The target is a DUF411 domain-containing protein from Burkholderiales.

Target sequence: MLRVGRAMAAGGVAWGLGAWPGWVGAQQRPQVEIWKGPSCECCHDWMAHLRRHGLDIGPVHDEGNTEARQRLGIPLRLGSCHTGWVMGYALEGHVPAEDVWRLLRERPDAAGLAVPGMPVGSPGMDGAAYQGRRDPFAVLLVDRQGRTRVWRQVG

Starting minibinder sequence: MEEEIVFTVPDEEVADRIMNGFYELSYRYTRRSPRFRVYSSITIEEREDGFVVRIKFKVDPGDDADEEEARKLLEEMVEKMREIIREALGQ

Folding the sequences together gives this model.
Amino acid sequence: MLRVGRAMAAGGVAWGLGAWPGWVGAQQRPQVEIWKGPSCECCHDWMAHLRRHGLDIGPVHDEGNTEARQRLGIPLRLGSCHTGWVMGYALEGHVPAEDVWRLLRERPDAAGLAVPGMPVGSPGMDGAAYQGRRDPFAVLLVDRQGRTRVWRQVG
Amino acid sequence: MEEEIVFTVPDEEVADRIMNGFYELSYRYTRRSPRFRVYSSITIEEREDGFVVRIKFKVDPGDDADEEEARKLLEEMVEKMREIIREALGQ
């Protein structure tokens, strides 16, 4: 008597109410769109860092990052050699993946994150070529008016 | 051994070109040899009539390089940076 009803339970997937791929998104990695110069080698190392930490790389534009930085709300004084975009946030420079994940988790009302310059020891500016040297740097939260506060101090 | 270049440029696009040239140059030289410790920085400060750009290079000899070699590397970096600046200014 009851067995039939169970099959129907429509457990159907409850039925799959829009159970289309969206909810399997636990396997979807956030995609970071990139703007960089055509010969930016440290940008490649940063992208590799993001991939190792569960972020995918989306479209890569290699004709410079000047226009993207301005359009995405990062002031020039905070600039670096590349600009990223992920889920509504700008990422300027060598932002550590852990800070990107925190950003995506906390979803502050902001333009994004910046690591100005290319600090030695930041992701993409590290490894054997630097012989263990790590300079302190800050990850900055950039508000929509371009003002900053320290998101995390590294070192 | 260190050198500093300070100048003003008229607009953001020129400052940005200089900044990107600086990053490309700095990346190349910072990785060039474990025999040297290369430091570089750039700051850009907006003023009412332009942008003040401050670039600093420092090269220290490592364990098995001497000061003469470090000085020559620093001089090379400074000269290449001045070329980048001239190009960005259309000179």

Every structure and binding outcome here is computed rather than measured.

Trial 1. What is the expected binding outcome of Y23R/R31K? Binder Tyr23 hydrogen-bonds to the backbone of target Gly79 and Gly117 and lies against Ser80, Cys81 and Met118; binder Arg31 rests on target Ala129 and Tyr130.

Prediction: Probably greatly diminished binding. Arg23 keeps both hydrogen bonds but loses target Cys81, and Lys31 loses target Ala129. A charge may suit the site around position 23 poorly, though either substitution could be responsible.

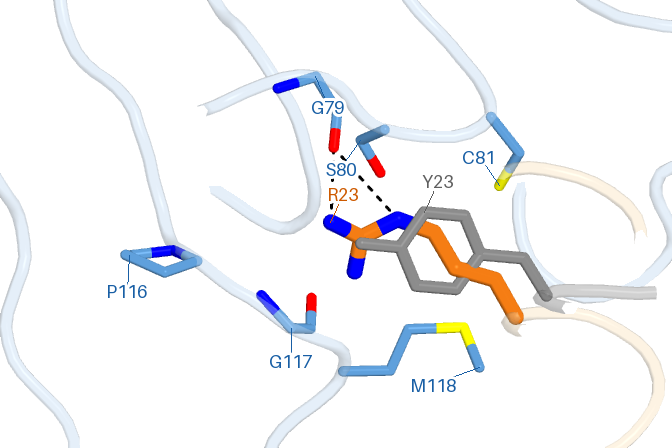
Y23R beside target Gly79, Cys81 and Gly117, with the old side chain gray, the new one orange and target residues blue. Only one of the repeated predictions is pictured each time, with dashes for its possible hydrogen bonds; the discussion ignores those that don't recur across predictions.

Trial 2. Does Y27H/R31L improve predicted recognition of the target? Binder Tyr27 contacts target Glu41, Cys42 and Met125 and hydrogen-bonds to Asp45; Arg31 lies on target Ala129 and Tyr130.

Prediction: No, recognition worsens. His27 hydrogen-bonds to target Tyr130 but retains only Cys42 of the former partners, while Leu31 merely grazes the target. Thinner packing at both positions is a plausible cause.

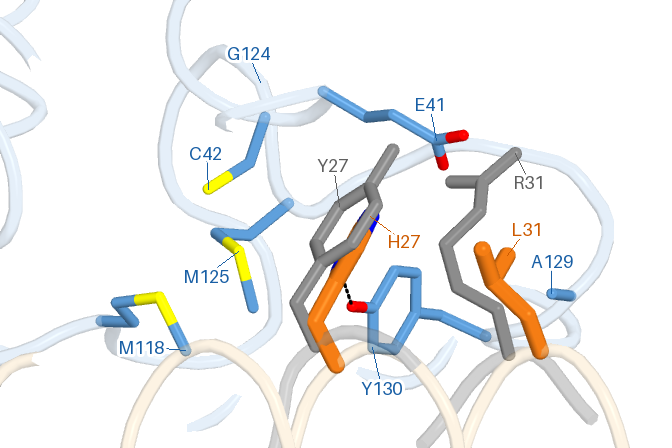
Y27H/R31L near target Cys42, Met125 and Tyr130.

Trial 3. True or false: E24N/Y27L would boost predicted affinity. Binder Glu24 only brushes target Ser39, whereas Tyr27 combines packing with its hydrogen bond to target Asp45.

Prediction: False; affinity stays about level. Asn24 remains peripheral, and Leu27 keeps target Cys42 and Met125. Nonpolar contact with these sulfur-bearing residues may matter more than the lost hydrogen bond.

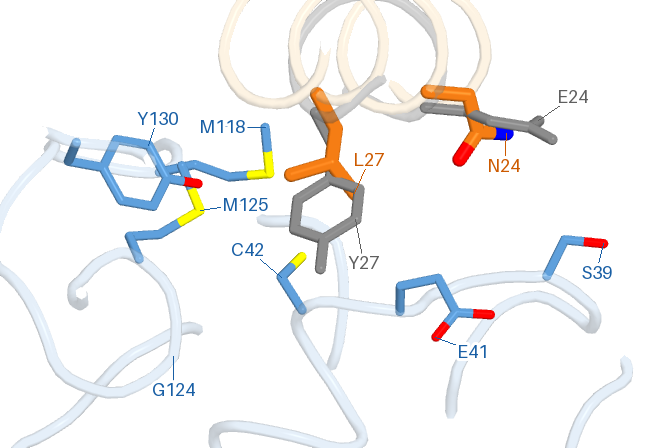
E24N/Y27L near target Ser39, Cys42 and Met125.

Trial 4. How would you characterise the effect of E12L/N20Q on binding? Binder Glu12 leans on target Leu76, and Asn20 skims target Asn65, Ser80 and Cys81.

Prediction: Neutral, with binding essentially unaltered. Leu12 adds target Thr66 and Gln70, and Gln20 meets target Gly37. Binder Asp16, however, loses its salt bridge to target Arg69, so gains and losses may cancel.

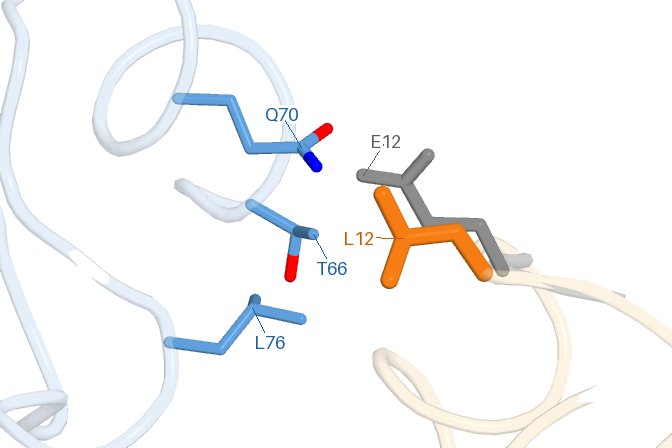
E12L beside target Thr66, Gln70 and Leu76, with the old binder laid onto the new pose.

Trial 5. Does Y23S/Y27E/R32V leave predicted binding unchanged? Binder Tyr23 and Tyr27 together span target Cys42, Cys81, Met118 and Met125; the binder's loop residue Arg32 has no lasting partner.

Prediction: No, binding falls sharply. The pose shifts, Ser23 reaches only target Met118, and Val32 hardly engages. Glu27 bonds to the backbone of target Cys42 but sits near the like-charged Glu41. Lost bulk and repulsion probably both contribute.

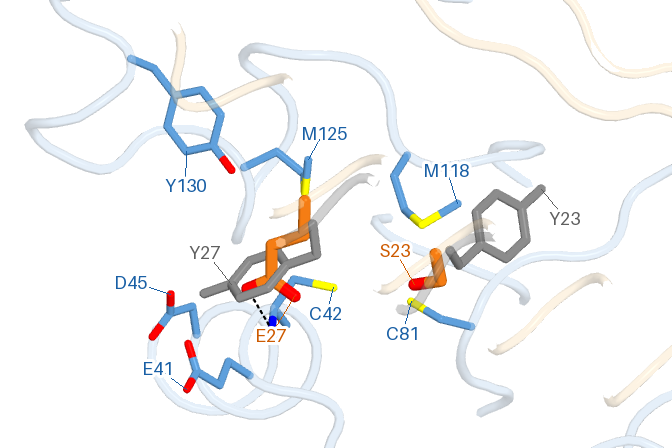
Y23S/Y27E near target Glu41, Cys42 and Met118.

Trial 6. What does Y23M/T30L do to predicted affinity? Binder Tyr23 bonds to the target backbone at Gly79 and Gly117, and Thr30 touches target Tyr130.

Prediction: Raises it, and this design becomes the incumbent. Met23 sits against target Gly117 and Met118, while Leu30 finds target Val120. Hydrophobic packing apparently outweighs the surrendered hydrogen bonds, although neither substitution can be credited alone.

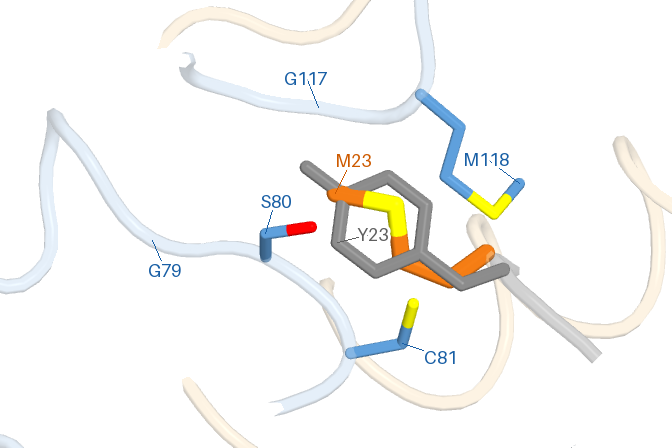
Y23M beside target Gly79, Gly117 and Met118.

Trial 7. What binding outcome is expected from E12D/D16T/V38E? Binder Glu12 now only grazes target Gln70 and Leu76. Asp16 hydrogen-bonds to target Thr66 and forms a salt bridge with Arg69, while Val38 makes a backbone hydrogen bond to target Arg133.

Prediction: Probably much weaker binding. Asp12 and Thr16 hydrogen-bond to target Gln70 and Arg69 respectively, but the salt bridge and the backbone bond at position 38 disappear. The new bonds seem to be poor compensation.

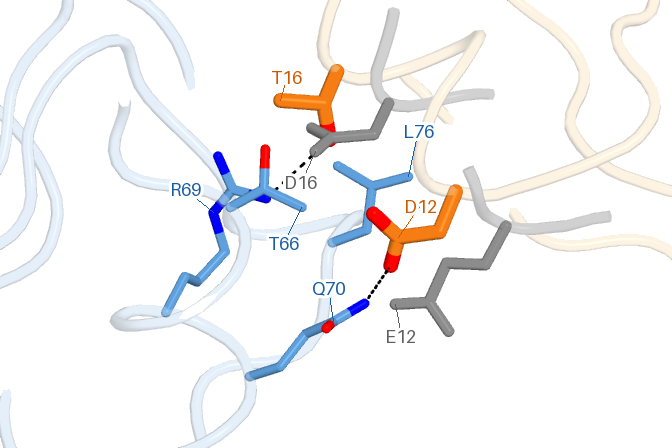
E12D/D16T near target Thr66, Arg69 and Gln70.

Trial 8. Is E12D/R31E predicted to confer better recognition? Binder Glu12 lightly touches target Gln70 and Leu76, and Arg31 rests against target Tyr130.

Prediction: No, recognition worsens greatly. Asp12 no longer reaches target Leu76, and Glu31 scarcely meets Tyr130. Shorter side chains, and another negative charge in the vicinity of target Glu41, may explain the drop.

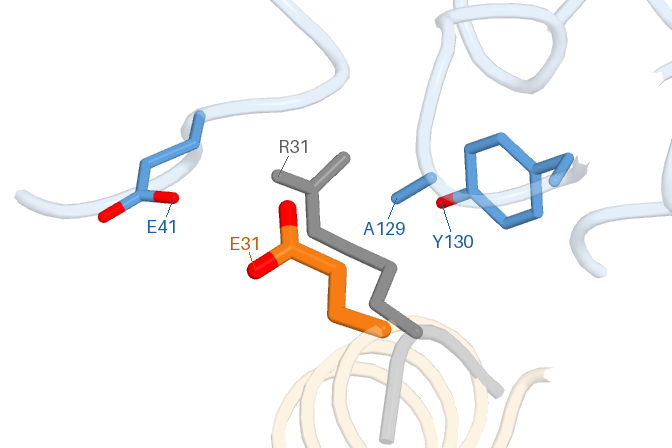
R31E near target Glu41, Ala129 and Tyr130.

Trial 9. True or false: E12Y/D60E would increase modelled affinity. Binder Glu12 sits at the fringe of target Gln70 and Leu76; Asp60, on a binder strand, makes no stable contact.

Prediction: True, affinity goes up, giving a new incumbent. Tyr12 covers target Thr66, Gln70 and Leu76 and hydrogen-bonds to Arg69. Glu60 stays off the interface, so the likelier contributor is tyrosine, with its broad ring and polar tip.

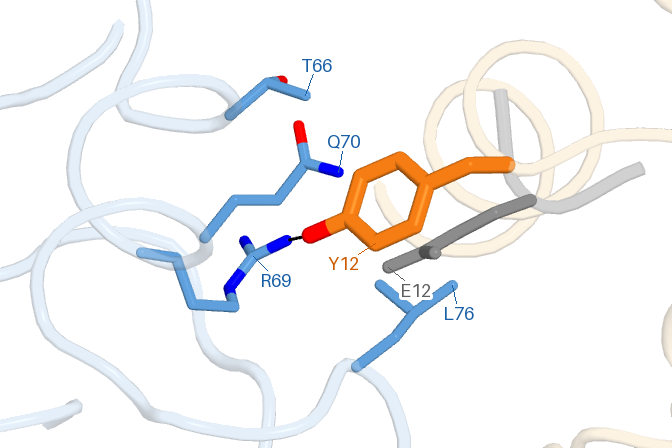
E12Y beside target Thr66, Arg69, Gln70 and Leu76.

Trial 10. How should the effect of D16Y/I44L be characterised? Binder Asp16 pairs with target Thr66 and Arg69, and Ile44 reaches from a strand to target Leu76.

Prediction: Strongly unfavourable; binding suffers. Leu44 keeps target Leu76 and adds Arg77, but Tyr16 only rests on Thr66. Target Arg69 loses both its salt bridge and its bond to binder Tyr12, suggesting that this polar network needs the small acid.

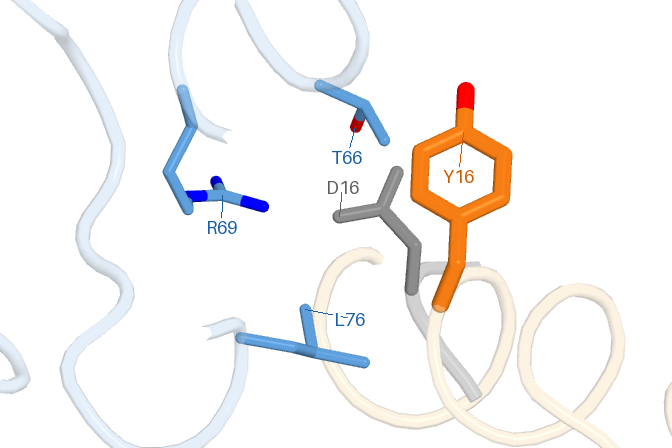
D16Y beside target Thr66, Arg69 and Leu76.

Trial 11. Is binding expected to stay the same with N20Q/P34K/S40P? Binder Asn20 and Ser40 have no persistent partners, and the loop residue Pro34 touches target Gln131.

Prediction: No, binding goes up, and all three substitutions enter the incumbent. Gln20 hydrogen-bonds to target Asn65 and the Ser80 backbone, Lys34 keeps target Gln131, and Pro40 makes no contact. Binder Arg37 also leaves the like-charged target Arg133. Glutamine's extra reach may help, but it formed neither bond in trial 4, so context appears to matter.

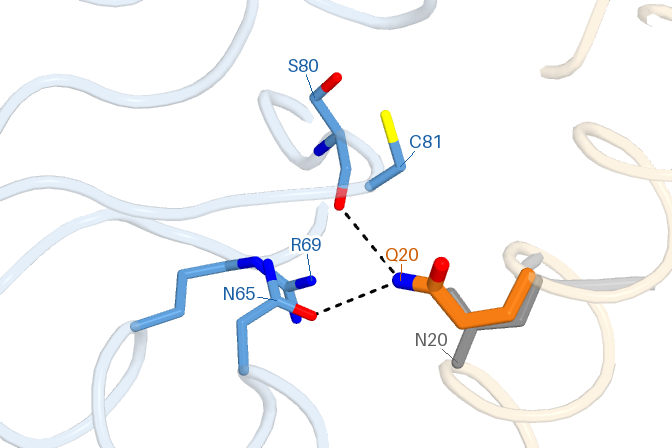
N20Q near target Asn65, Ser80 and Cys81.

Trial 12. What happens to predicted affinity with R35N/G62K/L73I? Binder Arg35 and Gly62 lie in loops and Leu73 in the second helix, none in steady contact with the target.

Prediction: It stays about the same. Asn35 and Ile73 remain uninvolved. Lys62 hydrogen-bonds to target Gln131 as binder Lys34 lets go of it, which looks like an even exchange.

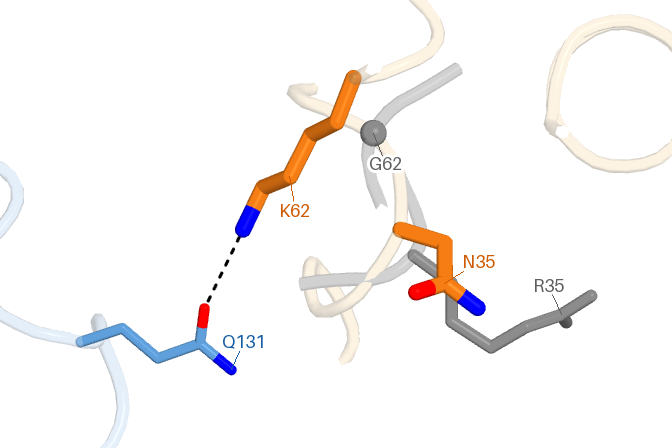
R35N/G62K shown with target Gln131.

Trial 13. What is the likely binding outcome of Y12Q/K34D? Binder Tyr12 spans target Thr66, Arg69, Gln70 and Leu76, while Lys34 touches target Gln131.

Prediction: Probably diminished binding. Asp34 preserves its contact, but Gln12 gives up target Thr66 and Arg69, and binder Phe51 slips off target Leu76. Losing the ring is the more evident explanation.

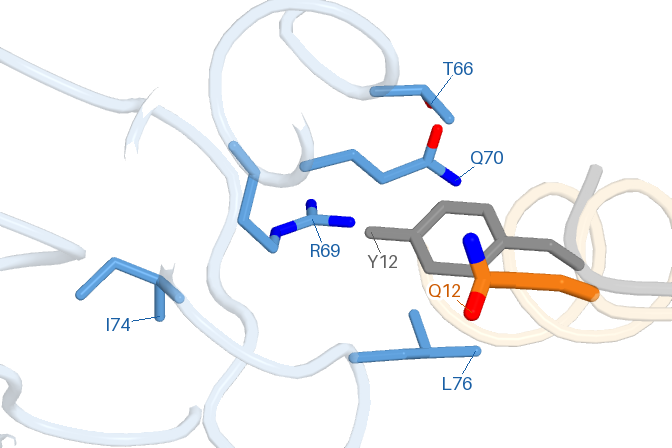
Y12Q beside target Thr66, Arg69, Gln70 and Leu76.

Trial 14. Does M23Q/Y27R/L30F improve modelled recognition? Binder Met23 lies over target Ser80, Cys81, Gly117 and Met118. Tyr27 contacts target Cys42 and Met125 and now hydrogen-bonds to Glu41, while Leu30 meets target Val120.

Prediction: No, recognition declines. Arg27 gains a salt bridge to target Glu41, Phe30 adds target Tyr130 and Arg133, and Gln23 bonds to the target's Gly79 backbone. Yet Gln23 loses Cys81 and Gly117, and binder Gln20 and Arg31 each lose a hydrogen bond. Polar groups may be costly on this partly hydrophobic surface.

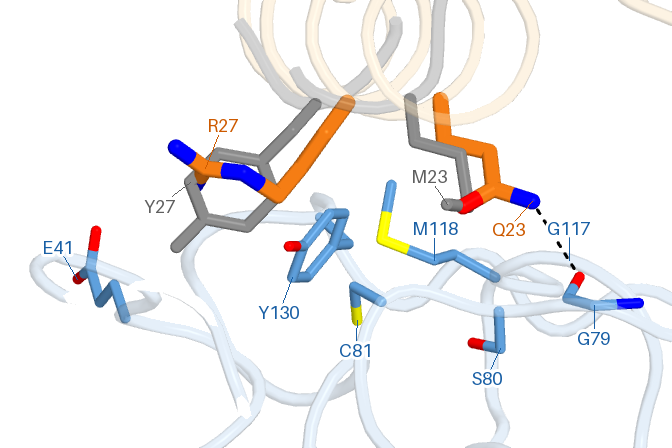
M23Q/Y27R near target Glu41, Gly79 and Met118.

Trial 15. True or false: Y12A/M19F would strengthen predicted binding. Binder Tyr12 and Met19 both contact target Leu76; Tyr12 also bonds to Arg69, and Met19 touches Gly79.

Prediction: False; affinity drops steeply. Phe19 adds target Ser80, but Ala12 hardly reaches Leu76 and binder Gln20 loses its backbone bond. Stripping position 12 is a likely cause, though the bulkier Phe19 may share the blame.

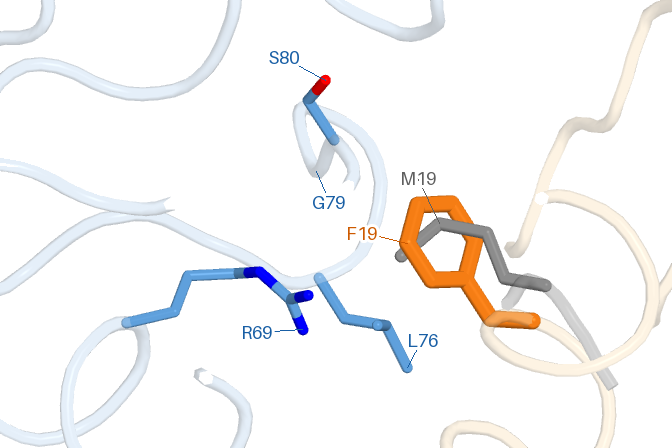
M19F beside target Leu76, Gly79 and Ser80.

Trial 16. How would you describe the effect of Y12E/Y27Q on binding? Binder Tyr12 and Tyr27 each combine broad packing with a hydrogen bond, to target Arg69 and Glu41 respectively.

Prediction: Unfavourable; binding suffers. Glu12 bonds to target Gln70 but loses Thr66 and Arg69, and Gln27 retains only target Cys42. A new salt bridge from binder Arg31 to target Glu41 apparently cannot replace the two rings.

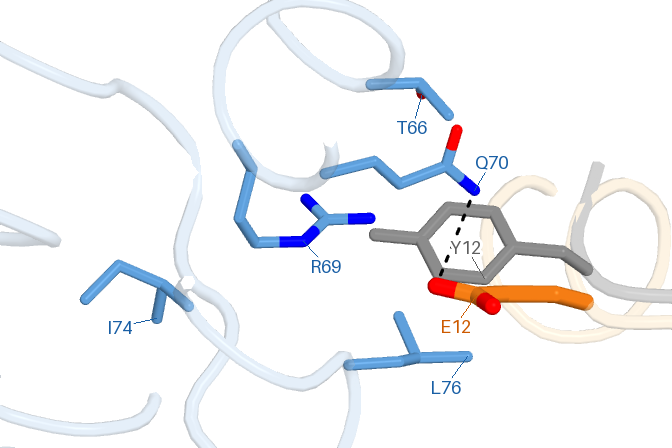
Y12E beside target Thr66, Arg69, Gln70 and Leu76.

The best design is the incumbent from trial 11, carrying E12Y/N20Q/Y23M/T30L/P34K/S40P/D60E. It is predicted to bind far better than the start, with a confidently modelled interface.

Final sequence: MEEEIVFTVPDYEVADRIMQGFMELSYRYLRRSKRFRVYPSITIEEREDGFVVRIKFKVEPGDDADEEEARKLLEEMVEKMREIIREALGQ

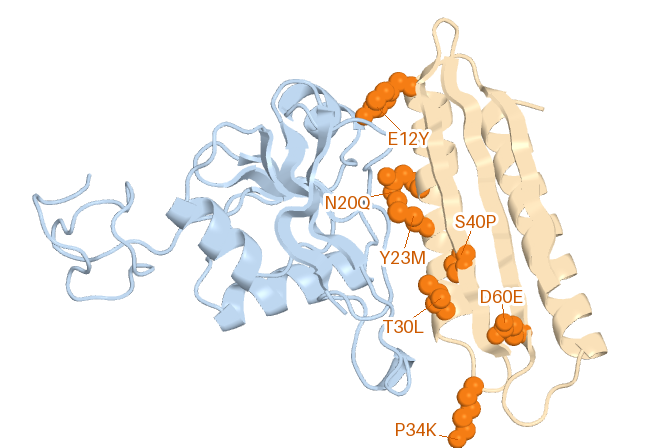
The final complex, with the target pale blue, the binder pale orange and side chains that differ from the start as orange spheres.

The predictions favor a binder whose first helix carries most of the interface. At one end, they favor tyrosine at binder position 12, covering target Leu76 and bonding to Arg69, and aspartate at 16, pairing with target Thr66 and Arg69. Binder Met19, Ile44 and Phe51 complete the packing around Leu76, and glutamine at 20 can reach target Asn65 and the Ser80 backbone.

Further along, they favor hydrophobic side chains: methionine at 23 against target Cys81 and Met118, tyrosine or leucine at 27 against Cys42 and Met125, and leucine at 30 against Val120. Binder Arg31 on target Tyr130 and the backbone bond from binder Val38 to target Arg133 appear worth keeping.

The predictions disfavor short side chains at 12, loss of the acid at 16 or the arginine at 31, and arginine, serine or glutamine at 23. At 27, designs with histidine, glutamate, arginine or glutamine all fared worse. Because substitutions always came in groups, these preferences remain inferences, but a new hydrogen bond or salt bridge seldom seems to repay lost packing on this target.